Antibody edits against an insect OTU domain-containing protein

Target, an OTU domain-containing protein from Endopterygota: MKREVLKIQGLLVPHHVVPIKGDGSCLFRALSFLIFNSQKQAPLVRRQIVQLVASDWHSFGILSHDANGDNYRSSADYLEEMSQPYCYGGYCELKAAARIYNYRFEVFRSGELYADAGNHGRAVRRLRFTRDLSCGHFDAYVPA

Starting antibody Fv: VH: QVQLVESGPGRVKPSQTLSLTCTVSGDSISSKNYGWNWIRQPAGKELEWIGRIYSDGSTRYNPSLKSRVTISVDRSKNEFSLTLNSVTAADTAVYFCGRSGKFDIFDYWGQGTLVTVSS VL: AIQMTQSPSTLSASVGDRVTITCRASQDIIKWVAWYQQKPGKAPKLLIYDASFLHSGVPTRFSGSGSGTEFTLTISSLQPDDFASYYCQQYVSQATFGRGTKVEIK

Computed backbone of the complex, before any changes:
């Protein structure tokens, strides 16, 4: 298992990378692993997230992004497209996951905290985010 | 390596149509990874995003300009164009074309062309 | 639309100074801010994206920080090439820009 070091509260803490297949389901597989200790629930995780986002569009709509990076124009468009397994999730979906599940999610990029969702004091689950100007990918972290 | 060059008339009369073309070299406008954008800057004012076109022909426009704006692509010439109808003095600006990736991060810009709207 | 409020509008500085420019968003934009440098008569150049990530070829004296609604661009030791205007831009939604900060010779 690949090993990386994360900067957490000023300390360097080793973690193992749990590699996730690079396709439209990568966030949902990473979340499934962090929540259920298995990637097999990724379709369930997607359904629950997409349904919450669509049902509370006022809170989530501005954070939603389609394949081009544009906000979805309506909850109906979001629900239709984001229900498909080829559609990538991002921060909108992570924030929804934090509301649905009893975890705090922390996203690291190049070993530094990049984004987070969920209340302090909750059990922490950590994601690895990599991107350039054109594409991004999620893996999971587990403590070494 | 990637270059964008704006071209078109420097002066347009009020109520007429402003038309500009951006010629792209070092990259293909048919690539599905990029959006092709128009951004303008009136003298002493903030940059304003006008809109973009994607390789599949789909467009997004700034809502404040949407009724007057058309962006189009000519794949055979590797060019994309801006049409802005019914111009006024408020449309006087330097017009830039720009490339964006998945999000509105503009990594390559043209040098800009000044368009003056005057009688 | 998300408003970007940039300060100061003009900043006088000398070569070697540490320069800090701030940008405030009208709502939470997480870390989705880019910074551009623009010299008179030239196109803007991308300096920083995702709040703190240097674009390829940008000198390490440039740095960015912040999250949520407050962001900064810092030039650790101003060089002659750095006298220019600087703009922040958000990309949570439709791109909007700050009004710019002109960094001038003191």
């Amino acid at each position: 298992m690949k090993r990386e070091v994360l900067k957490i509260q000023g300390l360097l803490v080793p973690h193992h990378v749990v590699p996730i297949k690079g396709d439209g389901s990568c966030l949902f597989r990473a979340l499934s692993f962090l929540i259920f200790n298995s990637q097999k629930q990724a379709p369930l995780v997607r359904r629950q997230i997409v349904q919450l986002v669509a049902s509370d569009w006022h809170s989530f709509g501005i954070l939603s992004h389609d394949a081009n990076g544009d906000n979805y124009r309506s909850s109906a468009d979001y629900l239709e497209e984001m229900s498909q397994p080829y559609c990538y999730g991002g921060y909108c979906e992570l924030k929804a996951a934090a509301r649905i599940y009893n975890y705090r999610f922390e996203v690291f990029r190049s070993g530094e905290l990049y984004a987070d969702a969920g209340n302090h004091g909750r059990a922490v689950r950590r994601l690895r985010f990599t991107r350039d100007l054109s594409c991004g990918h999620f893996d999971a972290y587990v403590p070494a | 390596q990637v270059q964008l060059v704006e071209s078109g008339p420097g002066r347009v009369k009020p109520s007429q149509t402003l038309s500009l073309t951006c010629t792209v070299s070092g990259d293909s406008i048919s690539s599905k990874n990029y959006g092709w954008n128009w951004i303008r800057q009136p003298a002493g004012k903030e940059l304003e995003w006008i809109g973009r076109i994607y390789s599949d022909g789909s467009t997004r426009y700034n809502p404040s300009l949407k009724s007057r704006v058309t962006i189009s692509v000519d794949r055979s010439k590797n060019e994309f164009s801006l049409t802005l109808n019914s111009v006024t003095a408020a449309d006087t600006a330097v017009y830039f074309c720009g490339r964006s990736g998945k999000f509105d991060i503009f990594d390559y810009w043209g040098q800009g062309t000044l368009v003056t709207v005057s009688s | 639309a998300i408003q970007m409020t940039q300060s100061p509008s003009t900043l006088s500085a000398s070569v070697g100074d540490r320069v800090t420019i701030t940008c405030r968003a009208s709502q939470d934009i997480i870390k989705w801010v880019a910074w551009y440098q623009q010299k008179p008569g030239k196109a803007p150049k991308l300096l920083i994206y995702d709040a703190s990530f240097l674009h390829s070829g940008v000198p390490t004296r440039f740095s960015g920080s912040g999250s949520g609604t407050e962001f900064t661009l810092t030039i650790s030791s101003l060089q002659p090439d750095d006298f220019a205007s600087y703009y922040c831009q958000q990309y949570v939604s439709q791109a909007t820009f700050g009004r710019g900060t002109k960094v001038e010779i003191k």

The site centered on a target loop running from H65 to R73, which included the acidic D66 and D70. It also took in helical I62, L63 and Y91, strand residues R109 and Y114, and loop residues L133 and S134. Antibody residues are marked HC (heavy chain) or LC (light chain) and numbered sequentially along each chain; unmarked residues are the target's. All structures and binding outcomes here were computed, not measured.

The first candidate was HC S31->N, at a CDR-H1 serine with no steady target contact. This form was predicted to perform on a par with the starting design, which was retained. The asparagine found no partner either, probably lying too far from the target to matter.

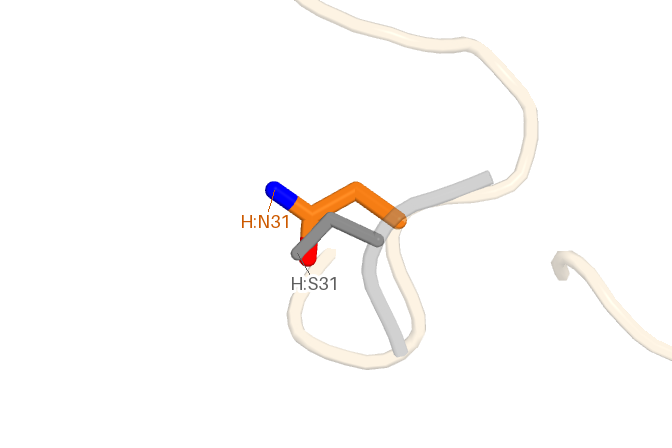
HC S31->N, with no target residue near enough to draw; close-ups show old side chains in gray, new ones in orange and target residues in blue. Here and below, any dashes link polar atoms that lie close in one sampled model; the discussion ignores those that don't recur across predictions.

LC F53->W enlarged a CDR-L2 ring that lay against R109. Its predicted standing matched the starting design, and it was not kept. Tryptophan reached S110 and Y114 as well as R109, so there appeared to be room for a larger ring but little reward.

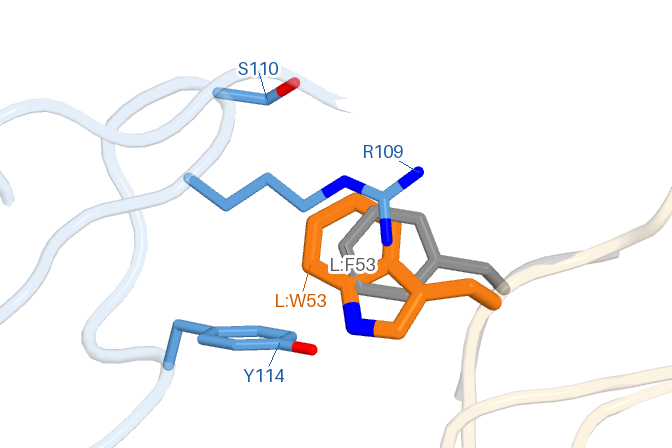
LC F53->W beside R109, S110 and Y114.

HC F103->Y/LC S93->Y changed a CDR-H3 phenylalanine resting on H65 and G69 and a CDR-L3 serine that grazed I62 and N71. With these edits, predicted binding was reduced, and they were dropped. HC Y103 kept both contacts and added a backbone hydrogen bond with N68, while LC Y93 packed against I62 and N71. The contacts did not explain the decline.

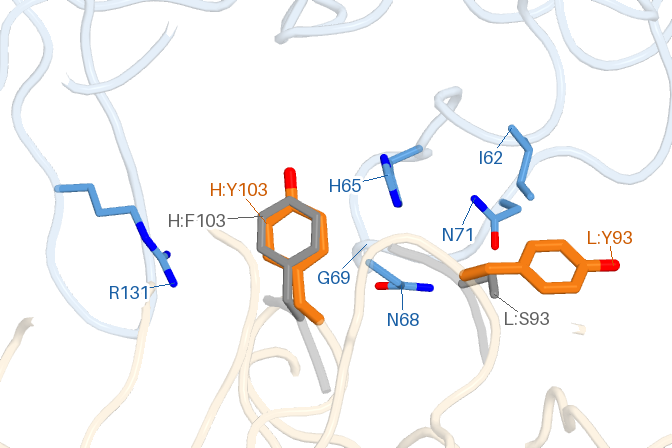
HC F103->Y/LC S93->Y with I62, H65, N68, G69 and N71.

LC I30->M/V92->E/S93->G altered that serine again, along with a CDR-L1 isoleucine touching Y91 and a CDR-L3 valine that touched I62 and hydrogen-bonded through its backbone to H65 and N71. This form was predicted to perform far worse than the starting design and was discarded. It could not be placed reliably on the target. A charge beside hydrophobic I62 may have been costly, as may glycine's flexibility, but neither was tested alone.

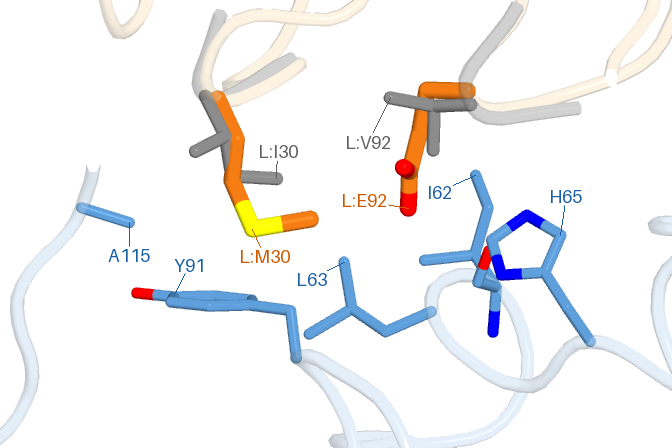
LC V92->E/I30->M laid onto the earlier design's pose, near I62, L63, H65 and Y91.

HC F103->R/LC I30->S replaced the ring on H65 and G69 and the isoleucine on Y91. The pair underperformed the starting design in the prediction and was set aside. The serine still met Y91, but the arginine held only H65, and LC W32 lost its own contact with H65. Trading two hydrophobic side chains for polar ones plausibly loosened the packing.

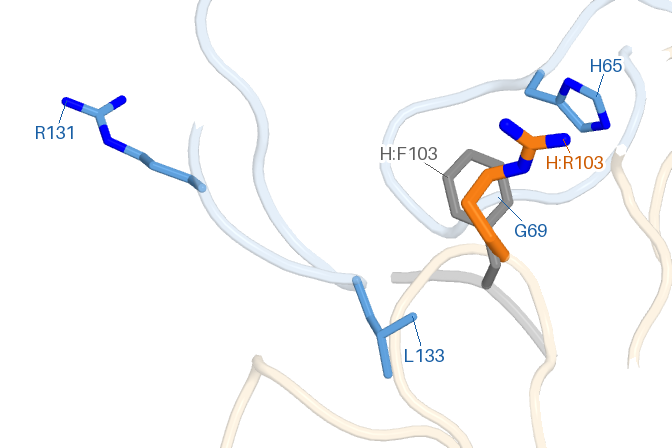
HC F103->R with H65, G69, R131 and L133.

HC N33->K/K102->R changed a CDR-H1 asparagine with no steady contact and a CDR-H3 lysine whose backbone hydrogen-bonded to L133. Predicted binding was enhanced, making this the best design so far. HC R102 hydrogen-bonded to the backbone of D66 and, through its own backbone, to G69, while HC K33 only brushed S134. Arginine's several hydrogen-bond donors suit exposed backbone carbonyls, making it the likelier contributor, though the edits were not separated.

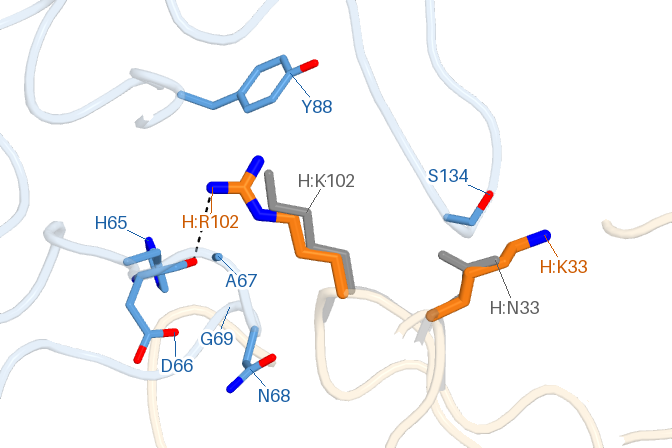
HC K102->R/N33->K beside the H65 to G69 stretch and S134.

HC Y54->V/R60->Y/G101->N came next. In CDR-H2, the tyrosine had packed on N68 and hydrogen-bonded to D70, and the arginine had formed a salt bridge with D70; the CDR-H3 glycine had grazed N68 and L133. This form was predicted to perform far worse than the best design so far and was dropped. No dependable pose emerged, possibly because D70 had been deprived of two partners at once.

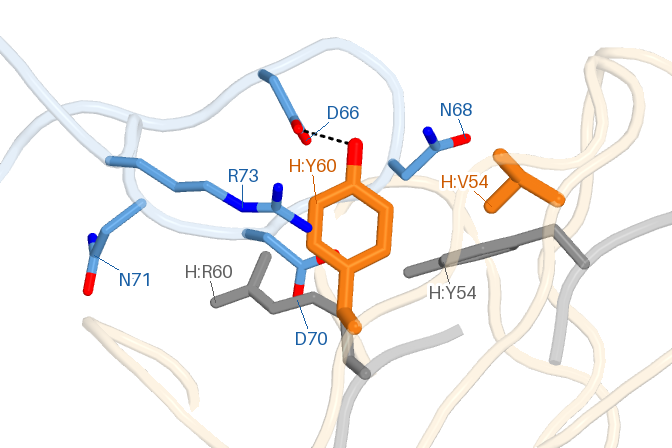
HC R60->Y/Y54->V with D66, N68, D70, N71 and R73.

HC R102->G/LC Y49->V removed the arginine bonded to D66 and G69 and shrank a framework tyrosine lying on L133. Its predicted standing fell far below the best design so far, and it was not kept. Glycine preserved the backbone bond with G69 but lost D66, the valine made no steady contact, and the pose shifted. Giving up holds on two separate target loops probably destabilized the arrangement.

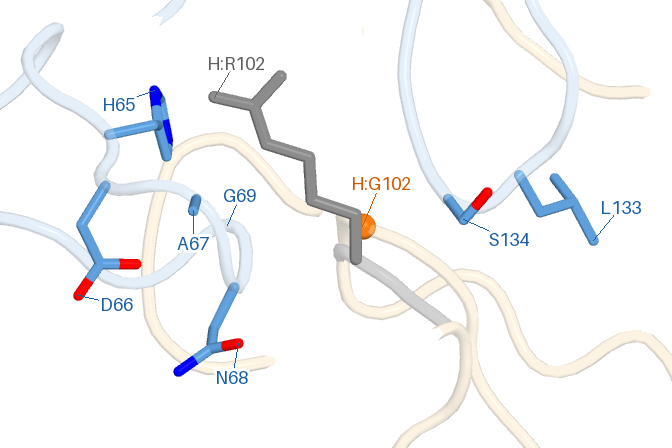
HC R102->G with the H65 to G69 stretch, L133 and S134.

HC Y54->W/R60->S/LC D50->E changed two partners of D70 and a CDR-L2 aspartate that touched Y114 and formed salt bridges with R109 and R131. Predicted binding was greatly reduced, and the edits were discarded. The tryptophan engaged only N68, the serine offered D70 a hydrogen bond in place of a salt bridge, and the glutamate kept R109 and Y114 but lost R131. Weaker charge pairing was a plausible cause.

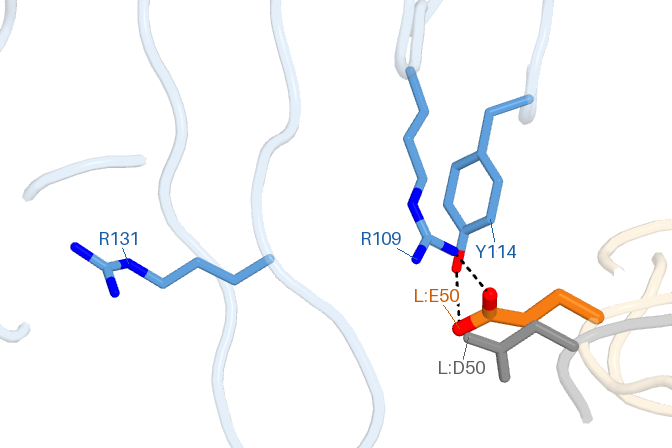
LC D50->E with R109, Y114 and R131.

LC V92->L lengthened a residue that, in the best design so far, engaged H65 and N71 through its backbone. This form was predicted to perform better and was carried forward. Leucine kept both hydrogen bonds and packed against I62 and L63. Its extra reach probably buried more of this hydrophobic helix surface, and here the gain belonged to a single edit.

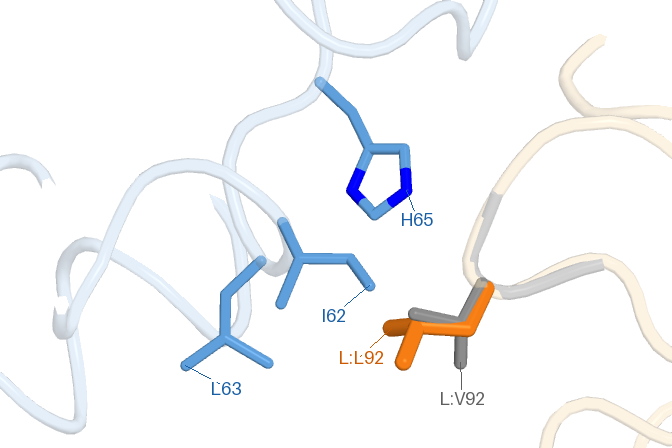
LC V92->L with I62, L63 and H65.

LC K31->R/W32->Y/Y91->F changed a CDR-L1 lysine on Y114, the neighboring tryptophan on the target's Y91, and a CDR-L3 tyrosine that skimmed H65 and R131. The set outperformed the best design so far in the prediction and replaced it. LC R31 stayed on Y114, LC Y32 packed on H65 and L133, and LC F91 met L133. HC F103 also gained L133, while HC R102, I105 and D107 let go of it. An aromatic cluster around that leucine may have fitted better, though no edit could be credited individually.

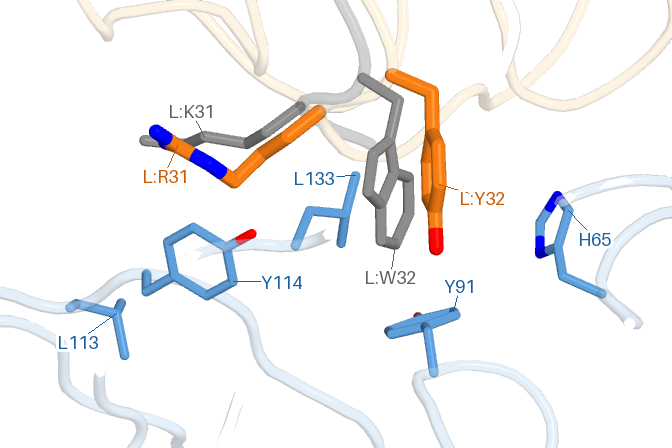
LC W32->Y/K31->R with the target's H65, Y91, Y114 and L133.

HC R52->Y/G101->L/R102->W replaced a CDR-H2 arginine paired with D70, the glycine near N68, and the arginine now hydrogen-bonded to the backbones of D66 and A67. Predicted binding was sharply reduced, and the set was dropped. The tyrosine hydrogen-bonded to D70, the leucine touched L133 and the tryptophan lay on A67 and G69, but the salt bridge and both bonds to the backbone were gone. Added bulk apparently could not replace two arginines at an acidic loop.

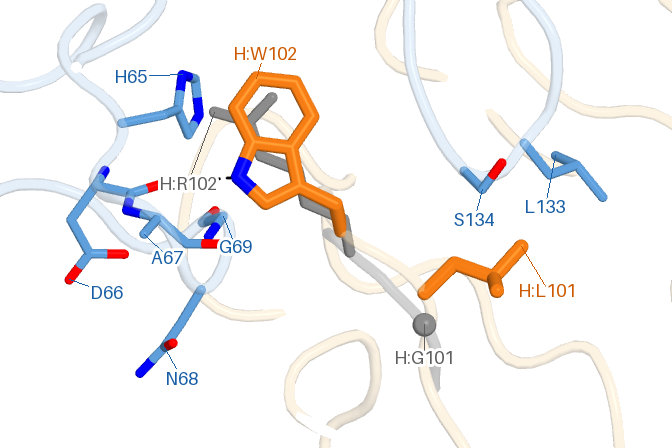
HC R102->W/G101->L with the H65 to G69 stretch, L133 and S134.

HC Y54->S removed the ring that packed on N68 and D70 and hydrogen-bonded to D70. This form was predicted to perform on a par with the best design so far and was not adopted. The serine and nearby HC S58 both hydrogen-bonded to N68, perhaps compensating. The ring therefore seemed dispensable, casting more suspicion on the loss of HC R60 in the earlier candidates that changed both.

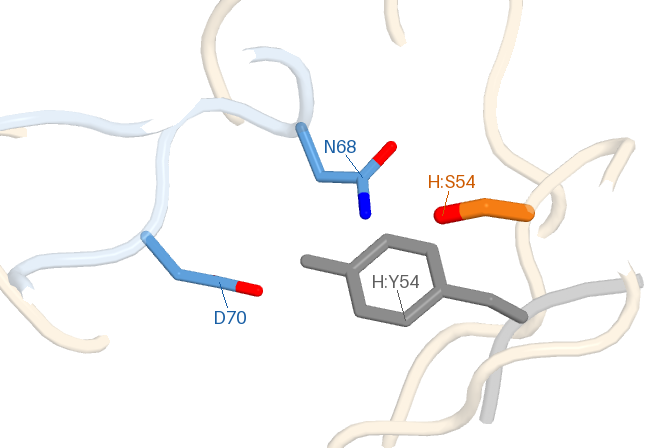
HC Y54->S with N68 and D70.

LC I30->V trimmed the isoleucine on Y91. Its predicted standing matched the best design so far, which stayed unchanged. Valine kept the contact, suggesting that the missing carbon contributed little.

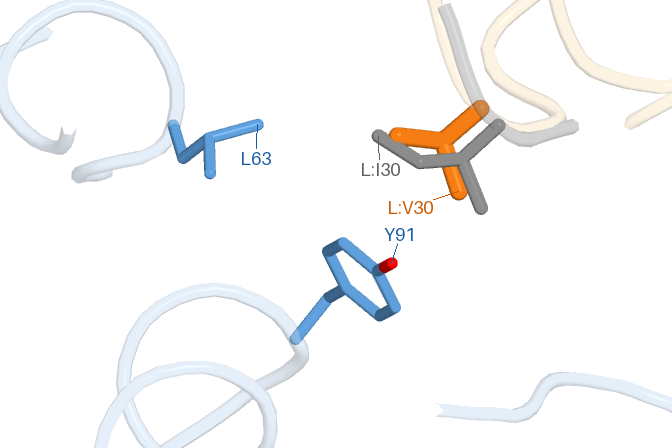
LC I30->V with L63 and Y91.

LC F53->Y/L92->W changed the ring on R109 and Y114 and the leucine on I62 and L63. Predicted binding was greatly reduced, and the pair was discarded. The tyrosine kept the same partners. The tryptophan spread across L63, H65 and Y91 and hydrogen-bonded to the I62 backbone, but lost the I62 packing and the bond to N71, while LC Y32 lost H65. Since LC position 53 had tolerated a larger ring, crowding at LC position 92 was the likelier cause.

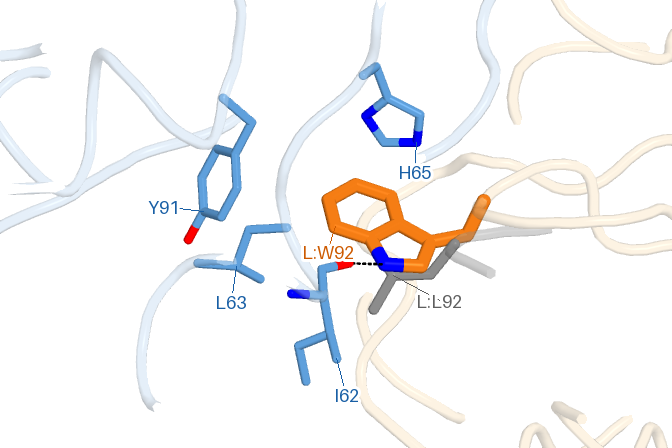
LC L92->W with I62, L63, H65 and Y91.

The best design overall combined HC N33->K/K102->R with LC K31->R/W32->Y/Y91->F/V92->L and was predicted to bind far better than the start.

Final sequence: VH: QVQLVESGPGRVKPSQTLSLTCTVSGDSISSKKYGWNWIRQPAGKELEWIGRIYSDGSTRYNPSLKSRVTISVDRSKNEFSLTLNSVTAADTAVYFCGRSGRFDIFDYWGQGTLVTVSS VL: AIQMTQSPSTLSASVGDRVTITCRASQDIIRYVAWYQQKPGKAPKLLIYDASFLHSGVPTRFSGSGSGTEFTLTISSLQPDDFASYYCQQFLSQATFGRGTKVEIK

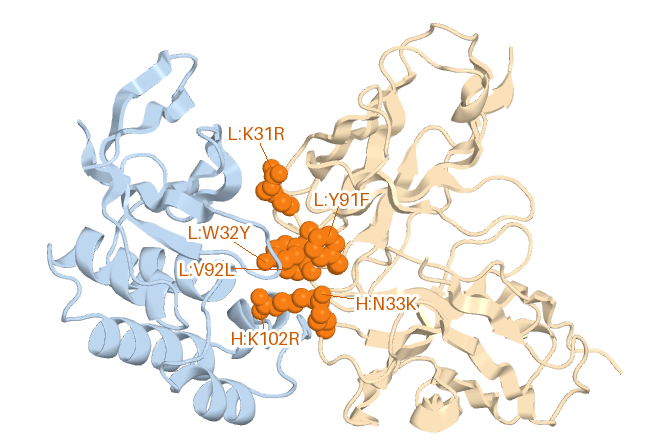
The final complex, with the target in pale blue, the antibody in pale orange and side chains that differ from the start as orange spheres.

The predictions favored arginines facing the acidic loop: HC R52 on D70, HC R60 on D66 and D70, and HC R102 on the backbones of D66 and A67. They favored aromatics around H65 and L133, supplied by HC F103, LC Y32 and LC F91, and a medium-sized hydrophobic side chain, leucine, at LC position 92 against I62 and L63. LC R31, D50 and F53 covered Y114. Modest latitude appeared at HC positions 31 and 54 and LC positions 30 and 53. The changes to avoid, each seen only alongside other edits, were removing any of the three heavy-chain arginines, replacing HC F103, shrinking LC Y49, and putting glutamate or tryptophan at LC position 92.